User: The target is the BppU N-terminal domain-containing protein.

Target sequence: MAAIANLSIDQGATFNSDVTVKDANGNAFNLTGYTASAKMAKGYSSTRTRTTISCTVSGDPTTGIVTMSLTADQTNSLEEGRYVYDLEILQTSSSTITRVIEGIITVRPSVTT

Starting minibinder: SISLEEAYKIFMIKDEEEMLDMMKETVEDPDLKESMFNIYKNSGDEKAFAAFMLMLRVYLEWEKENQ

Co-folded model of the target and the binder:
Amino acid sequence: MAAIANLSIDQGATFNSDVTVKDANGNAFNLTGYTASAKMAKGYSSTRTRTTISCTVSGDPTTGIVTMSLTADQTNSLEEGRYVYDLEILQTSSSTITRVIEGIITVRPSVTT
Amino acid sequence: SISLEEAYKIFMIKDEEEMLDMMKETVEDPDLKESMFNIYKNSGDEKAFAAFMLMLRVYLEWEKENQ
């Protein structure tokens, strides 16, 4: 079961958000040997455009922290409104993929541009 | 039960105007609505699901009075 984390992005602003992957006991999940991937879209239908969100596992993977990011150019290109997203981790030794976080991203419109 | 104040915190919503905009967008796009519904219904997070359903109910009542 993936944990819920809802996020907000301002169009035209750099987006960075740290999320913590937890184990079943609520402790930080050790991400040693894992990589992370995330995408967002206006819905789960296969016809919806996916935007890849850059994911970096912490320099200390025992913390369970993944930094999700988009550049200002990427956020400026996003249509405003609500998106669904998820974050998956890949254990490279086993090729096992697990969805660990999901939720809603709200992209807010820019006045400044 | 959950309050609108708690729902706003869970969904990072500033005020009623933003909540109404979010719910309008959700209702007008069946794929988005189904996607969001399934995320919260299947999450095991009863508070987040209750929050989503409360906001949807409030919006539908507001829309009915403002048609």

Expert: Every structure and binding outcome here is a computed prediction, not a measurement.

User: The first trial is Ile39Phe. Ile39, on the binder's third helix, rests against the target's Tyr44, Val84, Glu102 and Gly103. Does the change strengthen the binder's hold?

Expert: No, predicted binding gets much weaker, and the binder can no longer be placed reliably on the target. A rigid aromatic ring is probably too bulky for this spot. The starting design remains the running best.

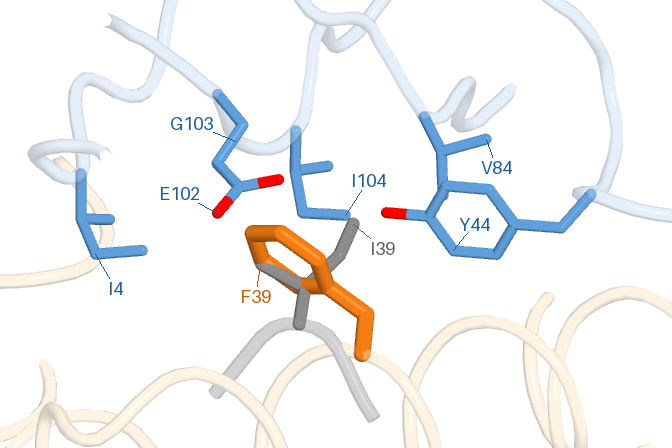
Ile39Phe, with the old side chain in gray, the new one in orange, and target residues including Tyr44, Val84 and Glu102 in blue. Throughout, dashed lines are the polar contacts of just the one model drawn; some don't hold up in repeat predictions, and the text doesn't count them.

User: Ser35, on the same helix, hydrogen-bonds to the backbone of target Tyr44 and touches that residue and Val84. Imagine a version differing only by Ser35Ile. How would its affinity compare?

Expert: Its predicted affinity is lower than the running best's, and how it docks is uncertain. Isoleucine has no hydroxyl for that hydrogen bond, and its extra hydrophobic bulk apparently does not compensate.

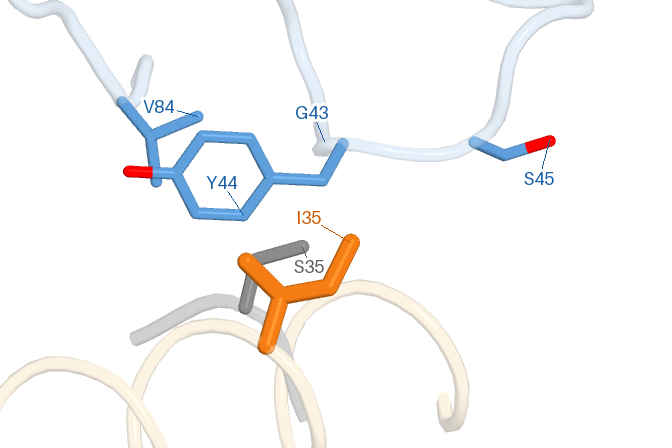
Ser35Ile, overlaid on the earlier pose beside target Gly43, Tyr44, Ser45 and Val84.

User: Back to binder Ile39 and its target neighbors Tyr44, Val84, Glu102 and Gly103. With Ile39Leu, is binding tightened or loosened?

Expert: Seemingly neither, by the prediction. Leucine keeps target Glu102 and Gly103 while trading Tyr44 and Val84 for Ile4 and Ile104. That looks like an even exchange between similarly sized hydrophobic side chains, and the running best keeps isoleucine.

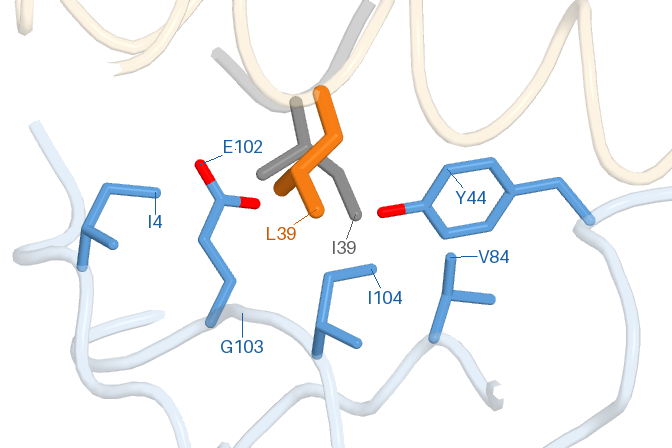
Ile39Leu among target Ile4, Tyr44, Val84, Glu102, Gly103 and Ile104.

User: Glu25, on the binder's second helix, forms salt bridges with target Lys42 and Arg82, lies against Gly81 and Arg82, and hydrogen-bonds to Arg82's backbone. What is the expected effect of Glu25Asp?

Expert: It is expected to diminish binding, and no dependable bound arrangement emerges. Aspartate keeps the charge but is one carbon shorter, so it may not reach all those partners at once.

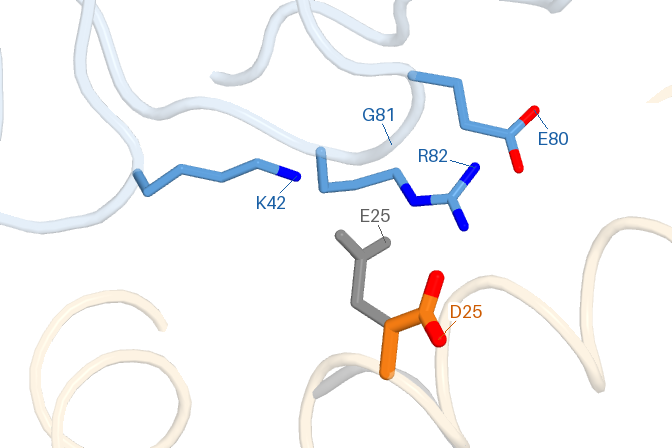
Glu25Asp, overlaid on the earlier pose near target Lys42, Gly81 and Arg82.

User: If Ile39Met were made, replacing the isoleucine that meets target Tyr44, Val84, Glu102 and Gly103, would binding suffer?

Expert: No, predicted binding would actually improve, making this the running best. Met39 touches only target Glu102 and Gly103, but elsewhere binder Lys14 now leans on target Arg108, and binder Glu18 gains a salt bridge to target Arg82. The flexible, unbranched methionine may let the whole binder settle more favorably.

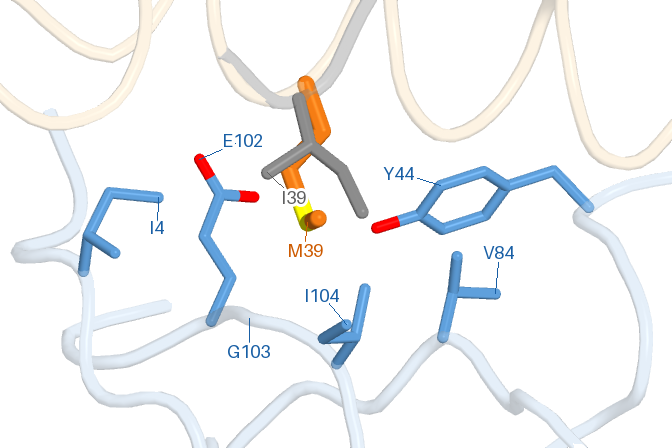
Ile39Met with target Glu102, Gly103 and their neighbors.

User: With Met39 carried forward, consider Asp29, a binder loop residue that forms a salt bridge with target Arg48. Does Asp29Gln strengthen binding?

Expert: No, computed binding gets far weaker, with no trustworthy placement on the target. Glutamine is polar but neutral, so losing the charge pair is a likely cause.

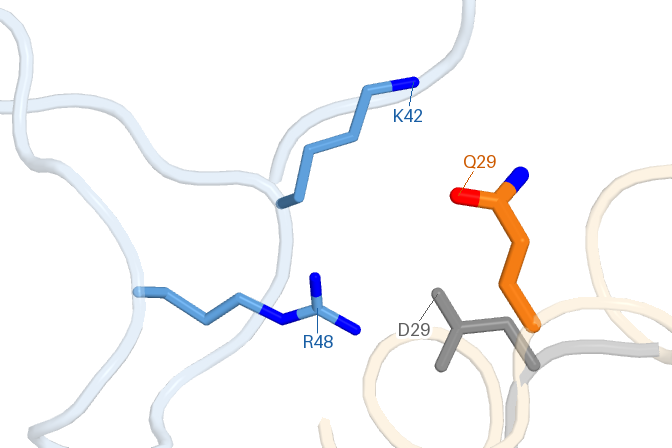
Asp29Gln near target Lys42 and Arg48.

User: Imagine instead that Asp29Lys replaces that partner of target Arg48. How would affinity compare with the running best?

Expert: It is predicted to be lower. The binder sits differently, and Lys29 finds no lasting contact with the target. A positive charge cannot pair with arginine and may repel it, though the contacts do not explain why lysine costs less than glutamine.

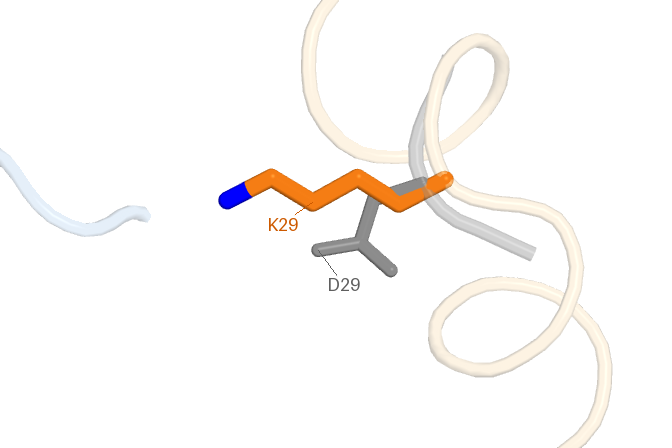
Asp29Lys, with the earlier binder overlaid on the variant's pose and no target residue within drawing range.

User: Binder Glu25 pairs with target Lys42 and Arg82. With Glu25Tyr, is binding tightened or loosened?

Expert: Greatly loosened, by the look of the prediction, which offers no convincing complex. Tyrosine removes the negative charge and adds a large ring, probably a poor match for these basic residues.

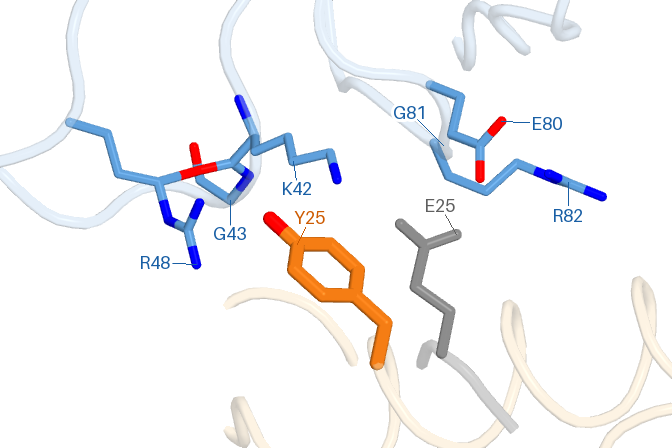
Glu25Tyr among target residues including Lys42, Arg48 and Arg82.

User: Asp31, early in the binder's third helix, nestles against target Gly43, Ser45 and Arg48, forming a salt bridge with the arginine. What effect is expected from Asp31Ser?

Expert: It is expected to diminish binding sharply, leaving the binder's position in doubt. Serine is smaller and uncharged, so it plausibly gives up both the close fit and the salt bridge. Target Arg48 seems to need both of the binder's aspartates here.

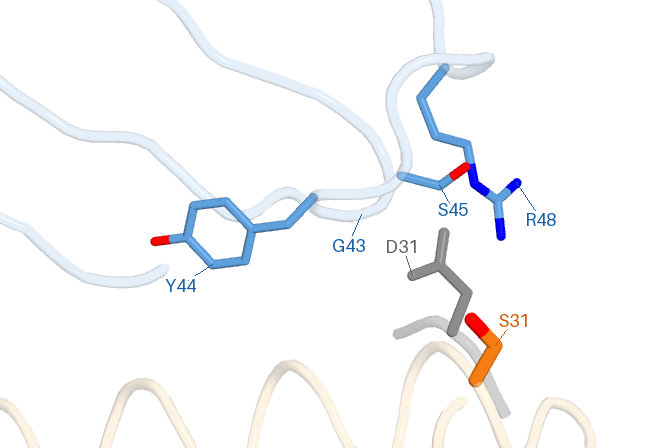
Asp31Ser, overlaid on the earlier pose beside target Gly43, Tyr44, Ser45 and Arg48.

User: Binder Met39 lies against target Glu102 and Gly103. If Met39Tyr were made, would binding suffer?

Expert: Yes, predicted binding would suffer badly, and no reliable fit is found. Together with the phenylalanine result, this suggests that the site accommodates aliphatic chains but lacks room for a ring. Met39 stays.

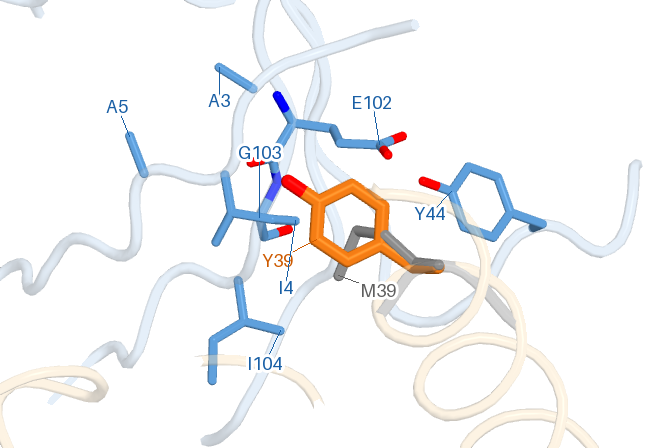
Met39Tyr, overlaid on the earlier pose among target residues including Ile4, Tyr44, Glu102 and Gly103.

User: Ser43, late in the binder's third helix, touches target Ile4. Does Ser43Ile strengthen the hold?

Expert: No, modelled binding gets much weaker, and the docking becomes unclear. Although target Ile4 is hydrophobic, the gap beside it may be too narrow for a larger, branched side chain.

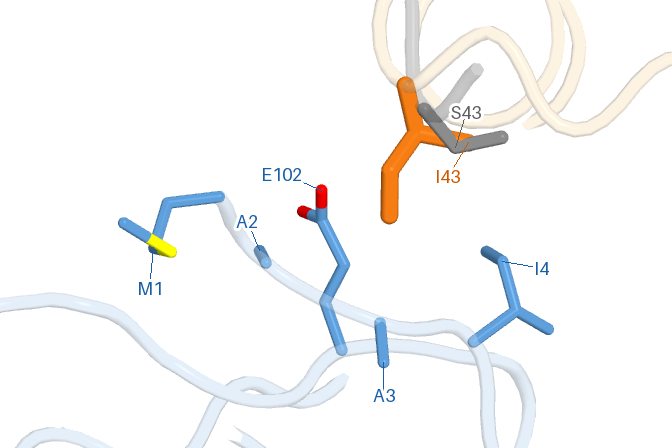
Ser43Ile near target Met1, Ala2, Ala3, Ile4 and Glu102.

User: Imagine the running best with only Glu25Ser, at the position bridging target Lys42 and Arg82. How would its affinity compare?

Expert: Predicted affinity is far lower, with no well-defined complex. Serine is unlikely to crowd anything, which points to the loss of glutamate's charge and reach as the problem.

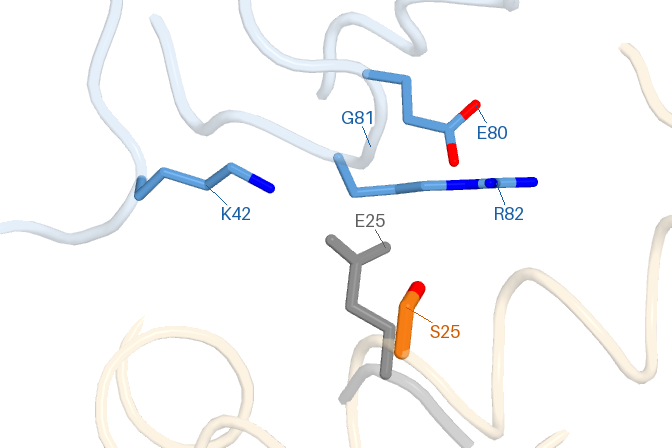
Glu25Ser beside target Lys42, Glu80, Gly81 and Arg82.

User: With Glu25Lys, replacing the same partner of target Lys42 and Arg82, is binding tightened or loosened?

Expert: Loosened a great deal, according to the prediction, and the binder has no assured position. Lysine would bring a positive charge to an already positive patch, presumably turning attraction into repulsion.

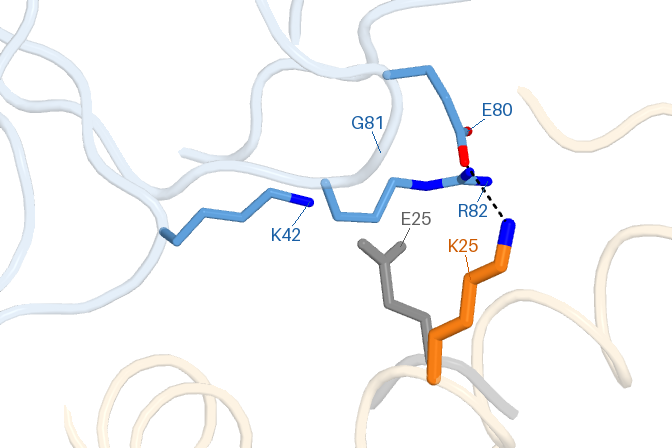
Glu25Lys beside target Lys42, Glu80, Gly81 and Arg82.

User: Asn42, on the binder's third helix, only grazes target Met1. What is the expected effect of Asn42Val?

Expert: It is expected to diminish binding severely, with no credible docking. So faint a contact does not explain the loss. Valine might disturb the end of the helix, but that is conjecture.

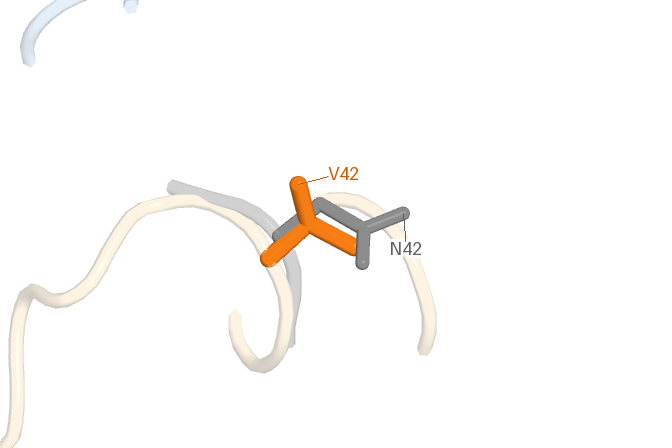
Asn42Val, with no target residue near enough to draw.

User: Asp21, on the binder's second helix, forms a salt bridge with target Arg82 in the running best. If Asp21Tyr were made, would binding suffer?

Expert: Yes, computed binding would suffer heavily, and the bound arrangement becomes uncertain. Binder Glu18, Asp21 and Glu25 all engage target Arg82, and a bulky neutral ring probably disrupts that acidic cluster.

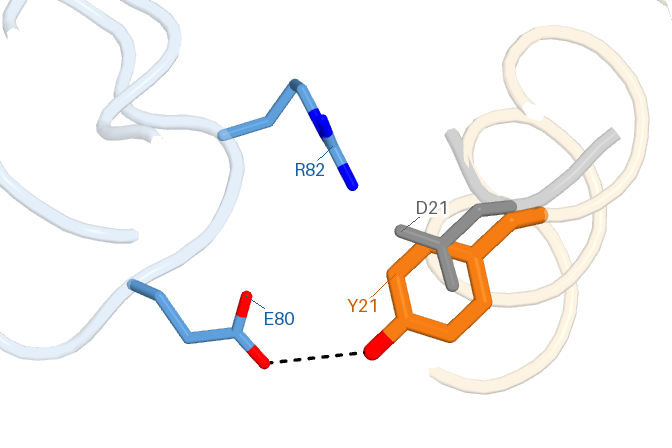
Asp21Tyr near target Glu80 and Arg82.

User: Ile10, on the binder's first helix, makes a backbone hydrogen bond to target Asn6. Does Ile10His strengthen binding?

Expert: No, predicted binding gets weaker. His10 keeps the backbone bond and adds a side-chain hydrogen bond to target Asn6, while binder Met39 picks up target Ile104. However, binder Phe11, Lys14 and Glu18 lose their respective contacts with target Ile104, Arg108 and Arg82. Those losses seem to outweigh the local gain.

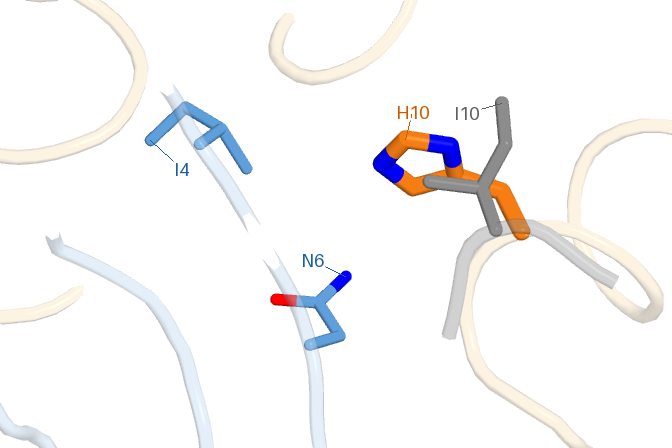
Ile10His beside target Ile4 and Asn6.

User: Met12, in the loop after the binder's first helix, touches target Leu7 and makes a backbone hydrogen bond to target Arg108. Imagine the running best with only Met12Val. How would its affinity compare?

Expert: Its predicted affinity is much higher, and it becomes the running best. Val12 keeps the backbone bond and rests against target Asn6 instead of Leu7. The shorter, branched side chain may steady the loop, though this modest shift in contacts hardly explains so large a gain.

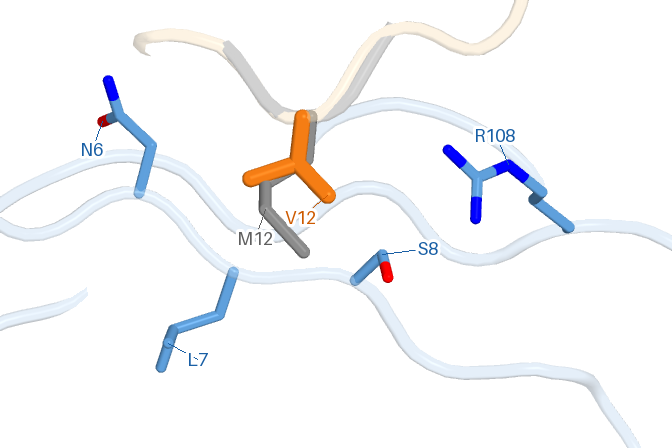
Met12Val with target Asn6, Leu7, Ser8 and Arg108.

User: The binder now carries Val12 and Met39. Its Thr26, on the second helix, has no persistent contact with the target. With Thr26Val, is binding tightened or loosened?

Expert: Tightened, by the look of the prediction, so the change is kept. Val26 makes no lasting target contact either, so any explanation is indirect. Swapping a hydroxyl for a methyl may improve the binder's own packing next to its Glu25.

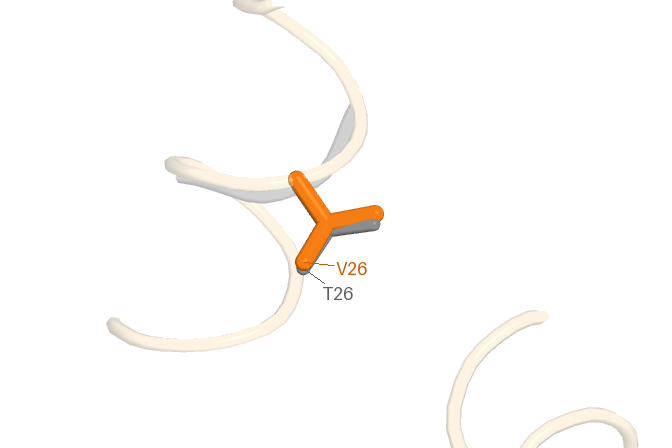
Thr26Val, with no target residue close enough to show.

User: Which design is best overall?

Expert: The one combining Met12Val, Thr26Val and Ile39Met. It is predicted to bind far better than the starting design, with a confidently modelled interface.

Its sequence: SISLEEAYKIFVIKDEEEMLDMMKEVVEDPDLKESMFNMYKNSGDEKAFAAFMLMLRVYLEWEKENQ

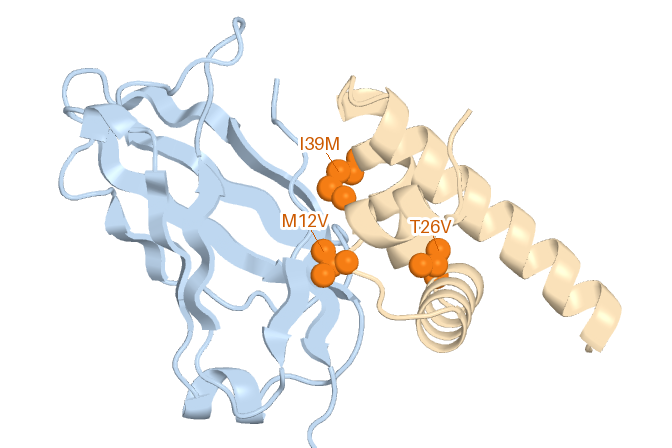
The whole final complex, with the target in pale blue, the binder in pale orange, and binder Val12, Val26 and Met39 as orange spheres.

User: What does this target want from a binder?

Expert: The predictions favor acidic side chains facing the target's basic ones. Binder Glu25 pairs with target Lys42 and Arg82, and even aspartate falls short there. Binder Asp21 and Glu18 also engage target Arg82, with Glu18 reaching target Arg108 too, while binder Asp29 and Asp31 share target Arg48.

Along the binder's third helix, they favor small serines at 35 and 43, the existing asparagine at 42, and a flexible methionine at 39, against target Glu102 and Gly103. Binder Phe11, Met22, Met36 and Tyr40 gather around target Ile104, though no trial tests them. Binder Ile10 and Val12 supply backbone hydrogen bonds to target Asn6 and Arg108, and compact hydrophobic side chains are favored at both, as at binder position 26 away from direct contact.

The predictions disfavor neutralizing or reversing the tested acids, placing aromatic rings at 39, and putting branched hydrophobic residues at 35, 42 or 43. They also argue against gaining one hydrogen bond at the expense of contacts elsewhere along the interface.